# Designing a minibinder against a DUF4864 domain-containing protein

The target is a DUF4864 domain-containing protein from a Rhodospirillales bacterium.

Target sequence: MKGLVPLITLIVSLFGPRVADATTLQPTELDRDDRFTIEYVVRAQLMAFREDDAERAFAYVTPHIRHRFHTAEAFVRMVRDRYPPVYRPGSVEFAEIRLTNDGALQTVFIVGPNDIAVMAHFLLQRQASGDWRIAGCSLQESDARAA

Starting binder: MSEEEEYEFAMKLFKKIREKVIKDAEEEGYPEEIIEEIKELFEELEKLDPDDWVFGVPRPDSKVSAKLLYDPEKKTLRMILILADGEIKEYEVS

The predicted pose of the binder on its target:
């Protein structure tokens, strides 16, 4: 029964009239439209980094991340400095989407500069509007580079 | 709550979740090197502003990965821990 309890309590903190259909909740199931949208958002952000389109890359993140960095340039600078495989993705391979209590976790295998392979774990959260936004990312070694 | 009080509260929850996660890893019998990776991850996270915990530590050669999610309104700290075999572990403290 993962993901039901904590997401419901987030509804009461949202802007404007509260909708009981849990537009602020993170879902406990994903349909095909959700899975397509999640993959699209992550792929679009990776393309935006590759194309040096800072405003588009920044458009896909949550309000928390927008508040933290304030500008698209500051956000992209952080990604360039701390997440080089995400900033300049070479080949990418999308893995399965997994649900967590805090949203959907999209793992992507990325081969970055100098053929360095990593797993990037993107956390996405469904917004009150129904959109999906990137709420965080962390790296992990890829077993393709184990040896 | 002042910024200093907010920081102190977030760090109180950080210490609670660290203790919970390490104890769970020991009880589950994780390999010693994985437990050490988890401890090192918490050491690096402790150096960050709580607002940056959602990004974890950018260690591309780490065998584990984690994100912390601090909710100052609910006064909770949650963690998504991803193990070397891909298993996801989730934790919450308040």
């Amino acid at each position: 029964m993962k993901g039901l309890v904590p997401l419901i309590t987030l509804i009461v903190s949202l802007f404007g009239p509260r909708v009981a259909d849990a537009t602020t909740l993170q879902p406990t199931e994903l349909d095909r439209d959700d899975r397509f949208t999640i993959e699209y958002v992550v792929r679009a952000q990776l393309m935006a980094f590759r194309e040096d389109d800072a405003e588009r890359a920044f458009a896909y993140v949550t309000p928390h991340i927008r508040h933290r960095f304030h500008t698209a340039e500051a956000f992209v600078r952080m990604v360039r400095d701390r997440y080089p495989p995400v900033y300049r993705p070479g080949s990418v391979e999308f893995a399965e989407i997994r649900l967590t209590n805090d949203g959907a976790l999209q793992t992507v295998f990325i081969v970055g500069p100098n053929d360095i392979a990593v797993m990037a774990h993107f956390l996405l959260q469904r917004q009150a509007s129904g959109d999906w936004r990137i709420a965080g990312c962390s790296l992990q070694e890829s077993d393709a580079r184990a040896a | 709550m002042s910024e200093e009080e907010e920081y102190e509260f977030a760090m109180k929850l950080f210490k609670k979740i660290r203790e919970k996660v390490i104890k769970d890893a020991e009880e589950e019998g994780y390999p010693e090197e994985i437990i050490e990776e988890i401890k090192e991850l918490f050491e690096e996270l402790e150096k960050l502003d709580p607002d940056d915990w959602v990004f974890g530590v950018p260690r591309p050669d780490s065998k584990v990965s984690a994100k912390l999610l601090y909710d100052p309104e609910k006064k909770t700290l949650r963690m998504i821990l991803i193990l070397a075999d891909g298993e996801i572990k989730e934790y919450e403290v308040s």

Every structure and binding outcome here comes from a model's predictions, and none has been measured experimentally.

## The binder's strands and third helix

Step 1 is G86V, in the binder's third strand, where the glycine backbone hydrogen-bonds to target R98. Predicted binding is greatly reduced. The valine keeps that bond and reaches target M119, but binder S65 loses its hold on target L139 and Q140. A branched side chain may fit poorly here and disturb the neighbouring strands. The starting design remains the incumbent, the best so far.

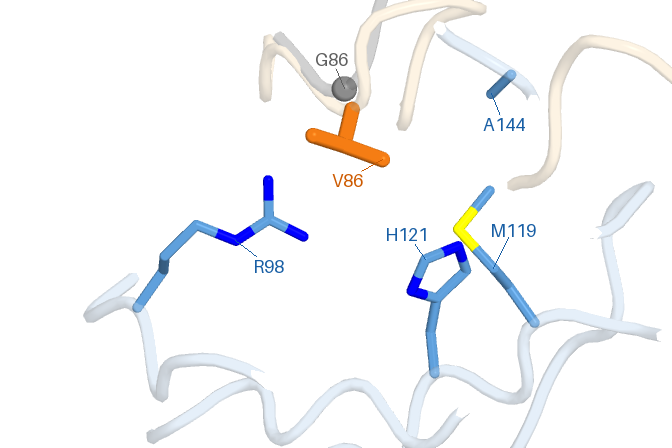
G86V near target R98, M119 and H121, with the old side chain gray, the new one orange and the target's residues blue. Here and below, any dashes link polar atoms that lie close in one sampled model; the text goes by what most predictions agree on, which may be fewer bonds.

Step 2 pairs S65Q/A66D in the first strand. The serine hydrogen-bonds to target S138 and the L139 backbone and rests against Q140, while the alanine only grazes S138. The modelled interface deteriorates sharply. Q65 loses the S138 bond, and although the D66 backbone makes one, the binder shifts and its S62 and K63 let go of target E141. Added bulk or charge may displace the strand, and either mutation could be responsible.

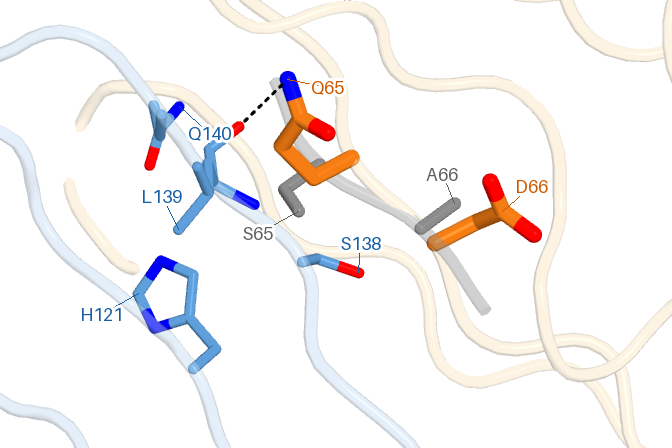
S65Q/A66D beside target S138, L139 and Q140.

Step 3 makes F55N/I88P. In the third helix, the phenylalanine lies against target I65, F69 and M78, with a backbone hydrogen bond to Y83. The third-strand isoleucine covers target R98, T100 and L105. Together the mutations are expected to hurt badly. N55 retains only the backbone bond, and P88 no longer reaches L105. Lost hydrophobic burial is a likely cause, as is a proline distorting the strand, but the two cannot be separated.

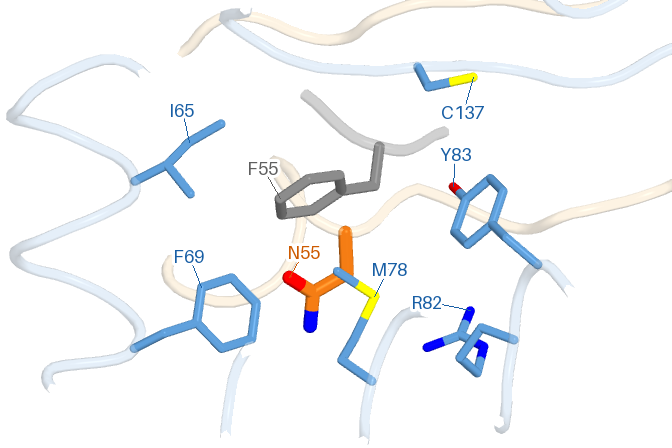
F55N among target I65, F69, M78 and Y83.

Step 4 combines A66N/E90K. The alanine brushes target S138. The third-strand glutamate sits against target T100 and hydrogen-bonds to N101, close to the like charge of D102. Predicted affinity is far lower. The model cannot place this binder reliably, so there are no contacts to interpret and no way to single out either mutation.

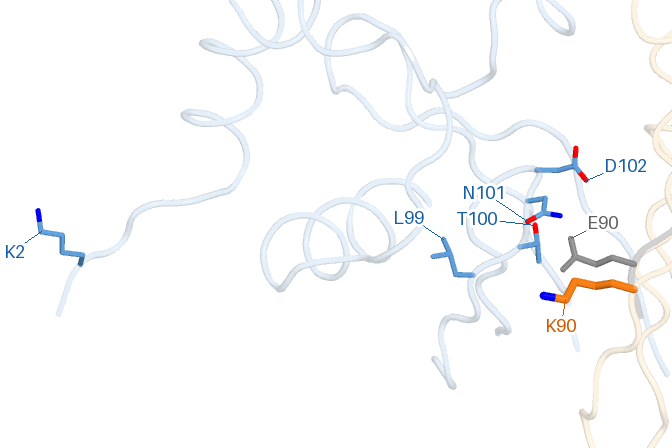
E90K near target T100, N101 and D102.

In step 5, I82M replaces a second-strand isoleucine that nestles against target L105 and H121. Predicted binding is strongly reduced. Methionine touches the same residues, and the only loss is the bond from binder S65 to the target L139 backbone. The contacts do not explain so large a drop, though a branched side chain may support the strand better.

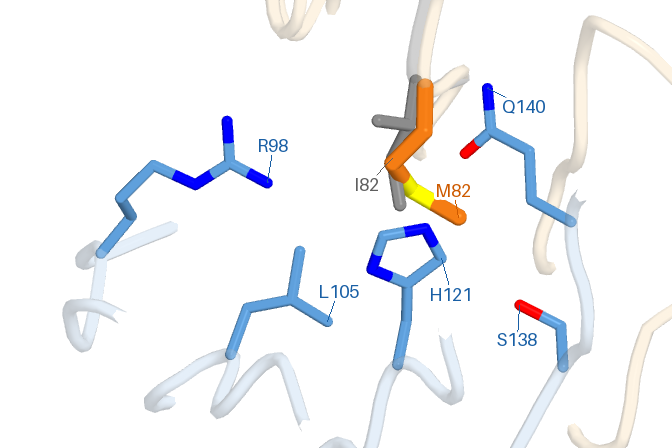
I82M beside target L105 and H121.

## The target's N101–D102 loop and nearby binder residues

Step 6 tests E90A alone, replacing the glutamate that touches target T100 and bonds to both the side chain and backbone of N101. This is expected to hurt considerably. Alanine makes no lasting contact, and a new one between binder K74 and target T23 does not compensate. The glutamate's interactions apparently outweigh any repulsion from target D102.

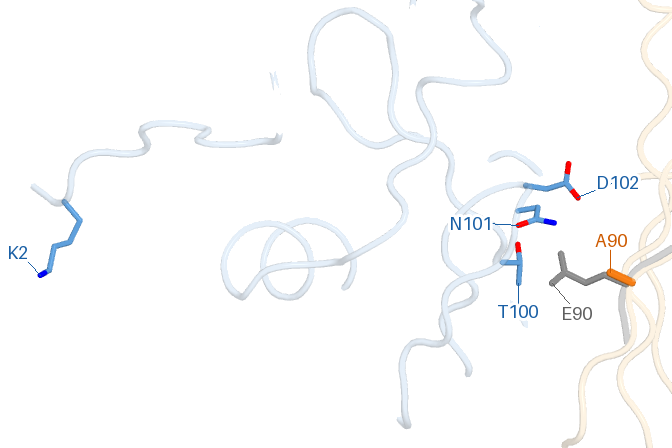
E90A next to target T100, N101 and D102.

Step 7, K74V, alters a binder loop residue that has no stable contact with the target. Predicted binding is essentially unchanged. Valine also stays clear, which probably explains the tolerance, and the incumbent keeps its lysine.

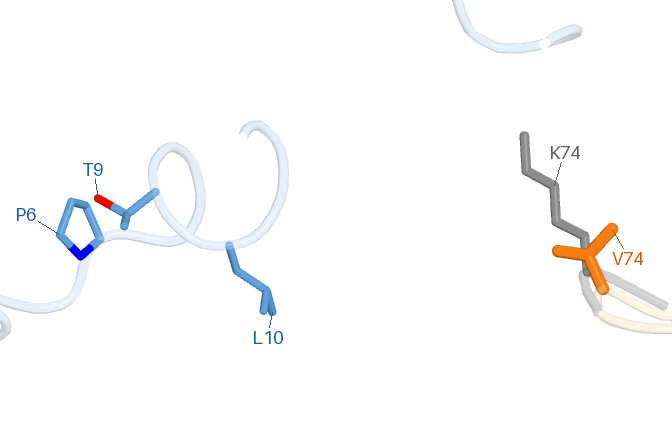
K74V with target P6, T9 and L10.

Step 8 is R78L in the second strand, where the arginine lies against target D102 and forms a salt bridge with it. The modelled interface deteriorates severely. Leucine still touches D102 but cannot pair with its charge, and binder S65 again loses its bond to target L139. The acidic loop seems to need a positive partner. The starting design is still the incumbent.

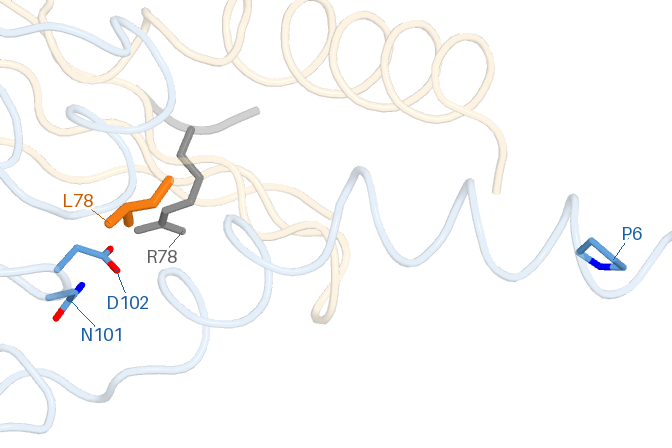
R78L facing target N101 and D102.

## Along the target's strand from A135 to E141

Step 9 introduces V54P/A84P. The valine, in the third helix, lightly touches target A135, G136 and C137, and the alanine, in a loop, skims Q140. Predicted binding is improved, and this double mutant becomes the incumbent. P54 forms a backbone-to-backbone hydrogen bond with target C137, while P84 remains peripheral. Binder D51 now meets target R68, and binder F55 meets target G136. Proline may hold the backbone in a shape suited to this strand, but neither mutation is tested alone.

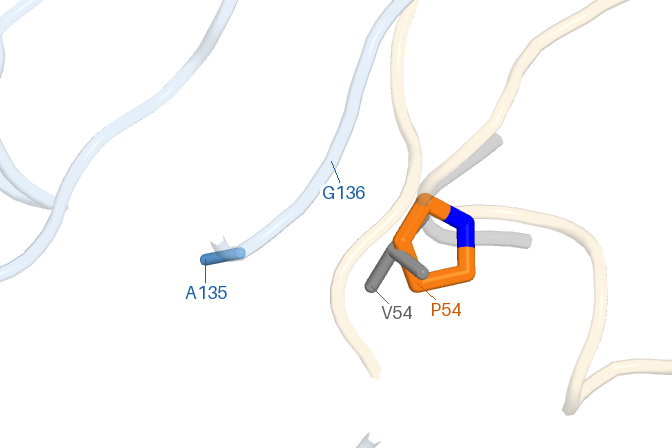
V54P alongside target A135 and G136.

Step 10 makes V64I, at a binder loop position in faint contact with target L139 and Q140. The modelled interface holds about level. Isoleucine is just as marginal, so its extra carbon probably finds little to bury. The mutation is not kept.

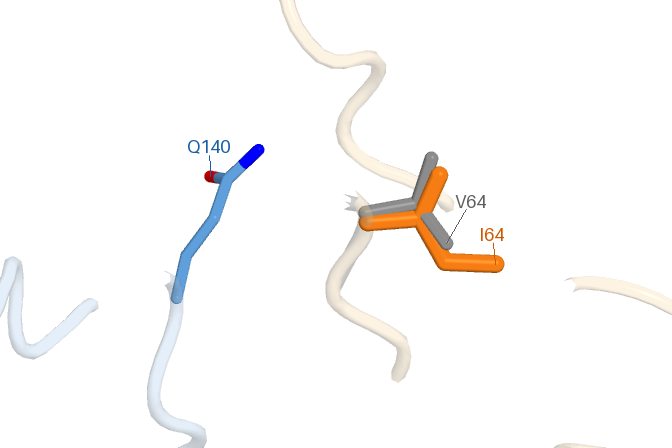
V64I near target Q140.

Step 11 joins D51E/S65G. The aspartate, in the third helix, rests on target R68, and the serine bonds to target S138 and L139 while touching Q140. Predicted affinity is lower, and the incumbent stands. E51 still meets R68, but G65 loses the serine's hydrogen bonds, and binder F55 leaves target G136. Both replacements tried for S65 give up the S138 bond, suggesting that its small hydroxyl side chain matters, although each comes with another mutation.

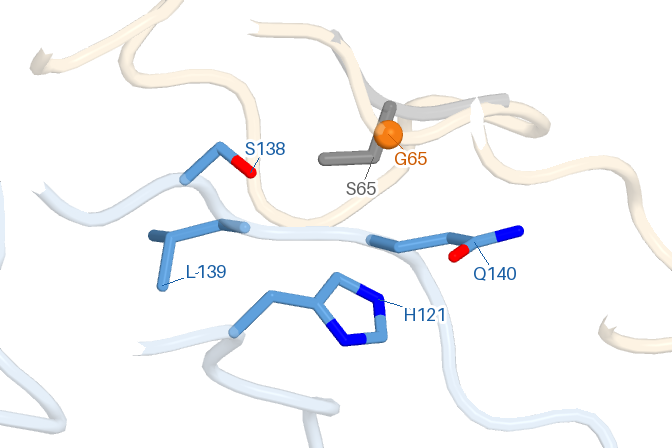
S65G opposite target S138, L139 and Q140.

Step 12 is K67L in the first strand. The lysine stretches across target L123, G136, C137 and S138, hydrogen-bonding to S138 and the H121 backbone. Predicted binding is about the same, so the lysine stays. Leucine keeps the contacts from G136 to S138 but loses L123 and the hydrogen bonds. Perhaps removing a partly buried charge offsets those losses.

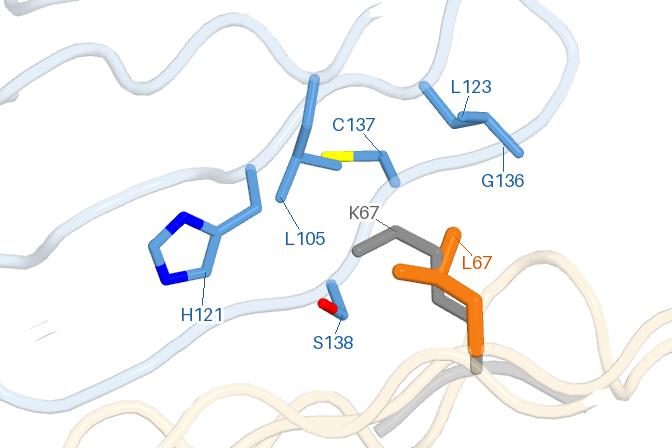
K67L among target H121, L123, G136, C137 and S138.

## The flanks and centre of the binding face

Step 13 applies D51I/R78Y, replacing the aspartate against target R68 and the arginine that pairs with target D102. The modelled interface deteriorates greatly. I51 touches target H64 and R68 and makes a backbone bond to H64. Y78 lies on D102 without a salt bridge, and binder F55 loses target G136. The result fits the need for charge suggested by R78L, though D51I may contribute.

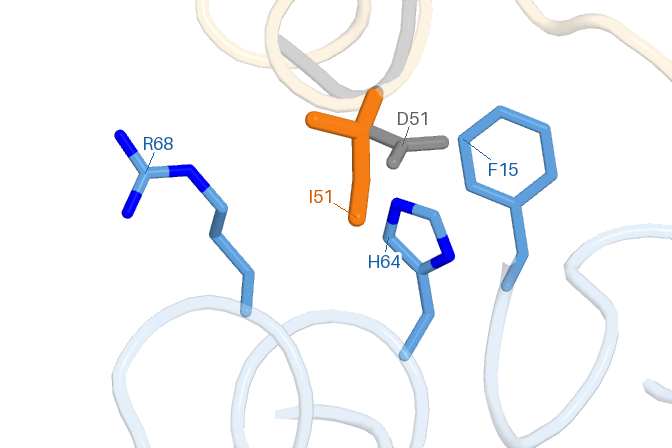
D51I near target H64 and R68, with the old binder laid onto the new pose.

Step 14, K67M, returns to the lysine that spans target L123 and G136 to S138 and bonds to H121 and S138. The mutation is expected to help, and it joins the two prolines in the incumbent. Methionine makes no hydrogen bonds but lies against target L123, G136 and C137. It is uncharged like leucine, yet reaches L123 as lysine does, and that combination plausibly suits this largely nonpolar patch.

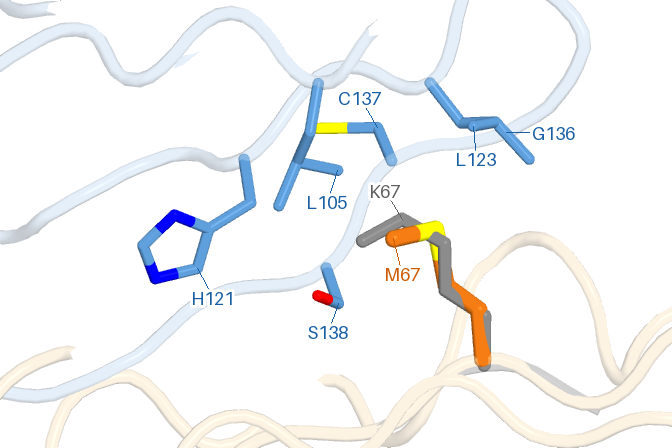
K67M among target H121, L123, G136, C137 and S138.

Step 15 is D71N, at a first-strand aspartate that just grazes target T23. Predicted affinity hardly moves. Asparagine makes the same slight contact, so charge seems unimportant here, and the incumbent is retained.

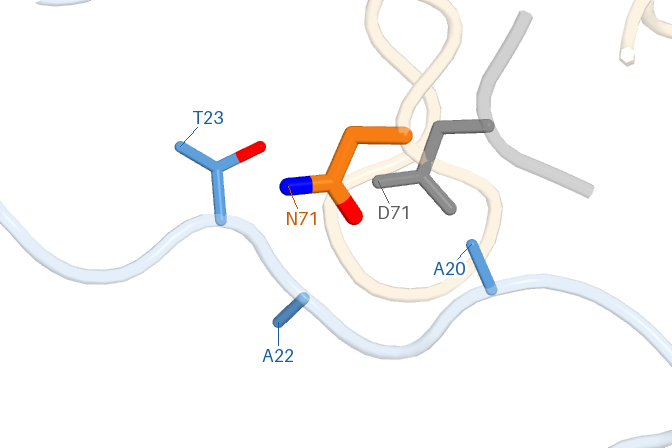
D71N near target A20, A22 and T23.

Step 16 makes I80L in the second strand, where isoleucine sits against target T100 and L123. Predicted binding shows no real change. Leucine covers the same residues, suggesting that either shape fits, and the isoleucine stays.

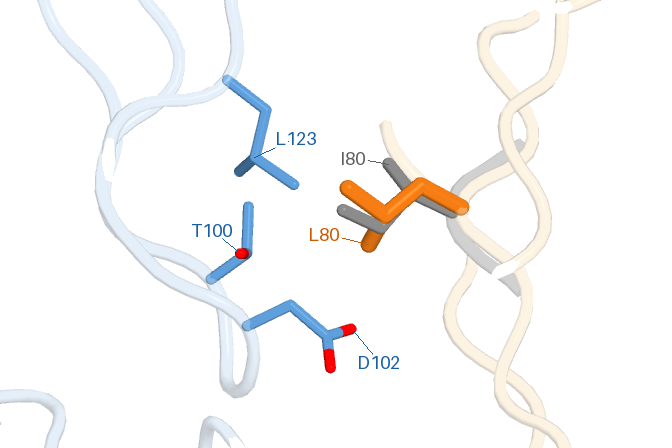
I80L beside target T100, D102 and L123.

## The complex and the target's preferences

The best design overall carries V54P/K67M/A84P. Its predicted binding is much improved over the start, and its interface is modelled with confidence.

Final binder: MSEEEEYEFAMKLFKKIREKVIKDAEEEGYPEEIIEEIKELFEELEKLDPDDWPFGVPRPDSKVSAMLLYDPEKKTLRMILILPDGEIKEYEVS

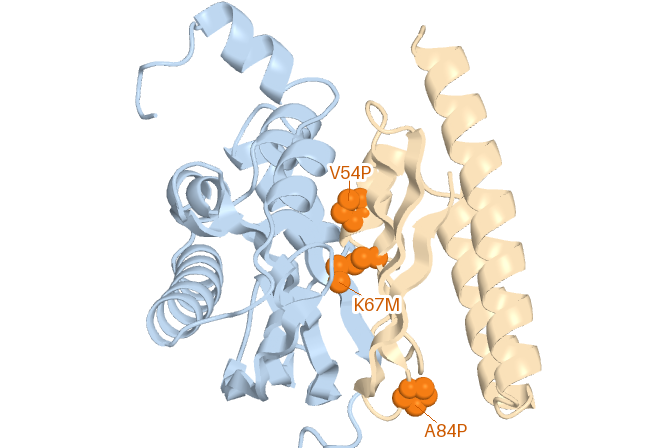
The whole final complex, with the target pale blue, the binder pale orange and the side chains that differ from the start as orange spheres.

The predictions favor nonpolar side chains over the target's sheet. Binder position 67 does best with methionine, long and uncharged, against target L123, G136 and C137. Position 80 accepts isoleucine or leucine, whereas 82 prefers isoleucine to methionine against target L105 and H121. Binder F55, against target I65, F69, M78 and Y83, and binder I88, over target L105, also look worth preserving, though they are only changed together.

Around this core, the modelled interface relies on polar contacts. Binder R78 supplies a positive charge for target D102, E90 bonds to target N101, and the small S65 bonds to target S138 and L139. The prolines at binder 54 and 84 are favored as a pair, with a backbone bond from P54 to target C137. The final model also keeps salt bridges from binder D52 to target R68 and from binder K63 to target E141, plus backbone bonds from binder P60 and S62 to E141, all at positions never mutated.

The predictions argue against valine in place of binder G86, an uncharged residue at 78 and trimming E90 to alanine, and more tentatively against replacing S65. The substitutions tried at the peripheral binder positions 64, 71 and 74 make little computed difference.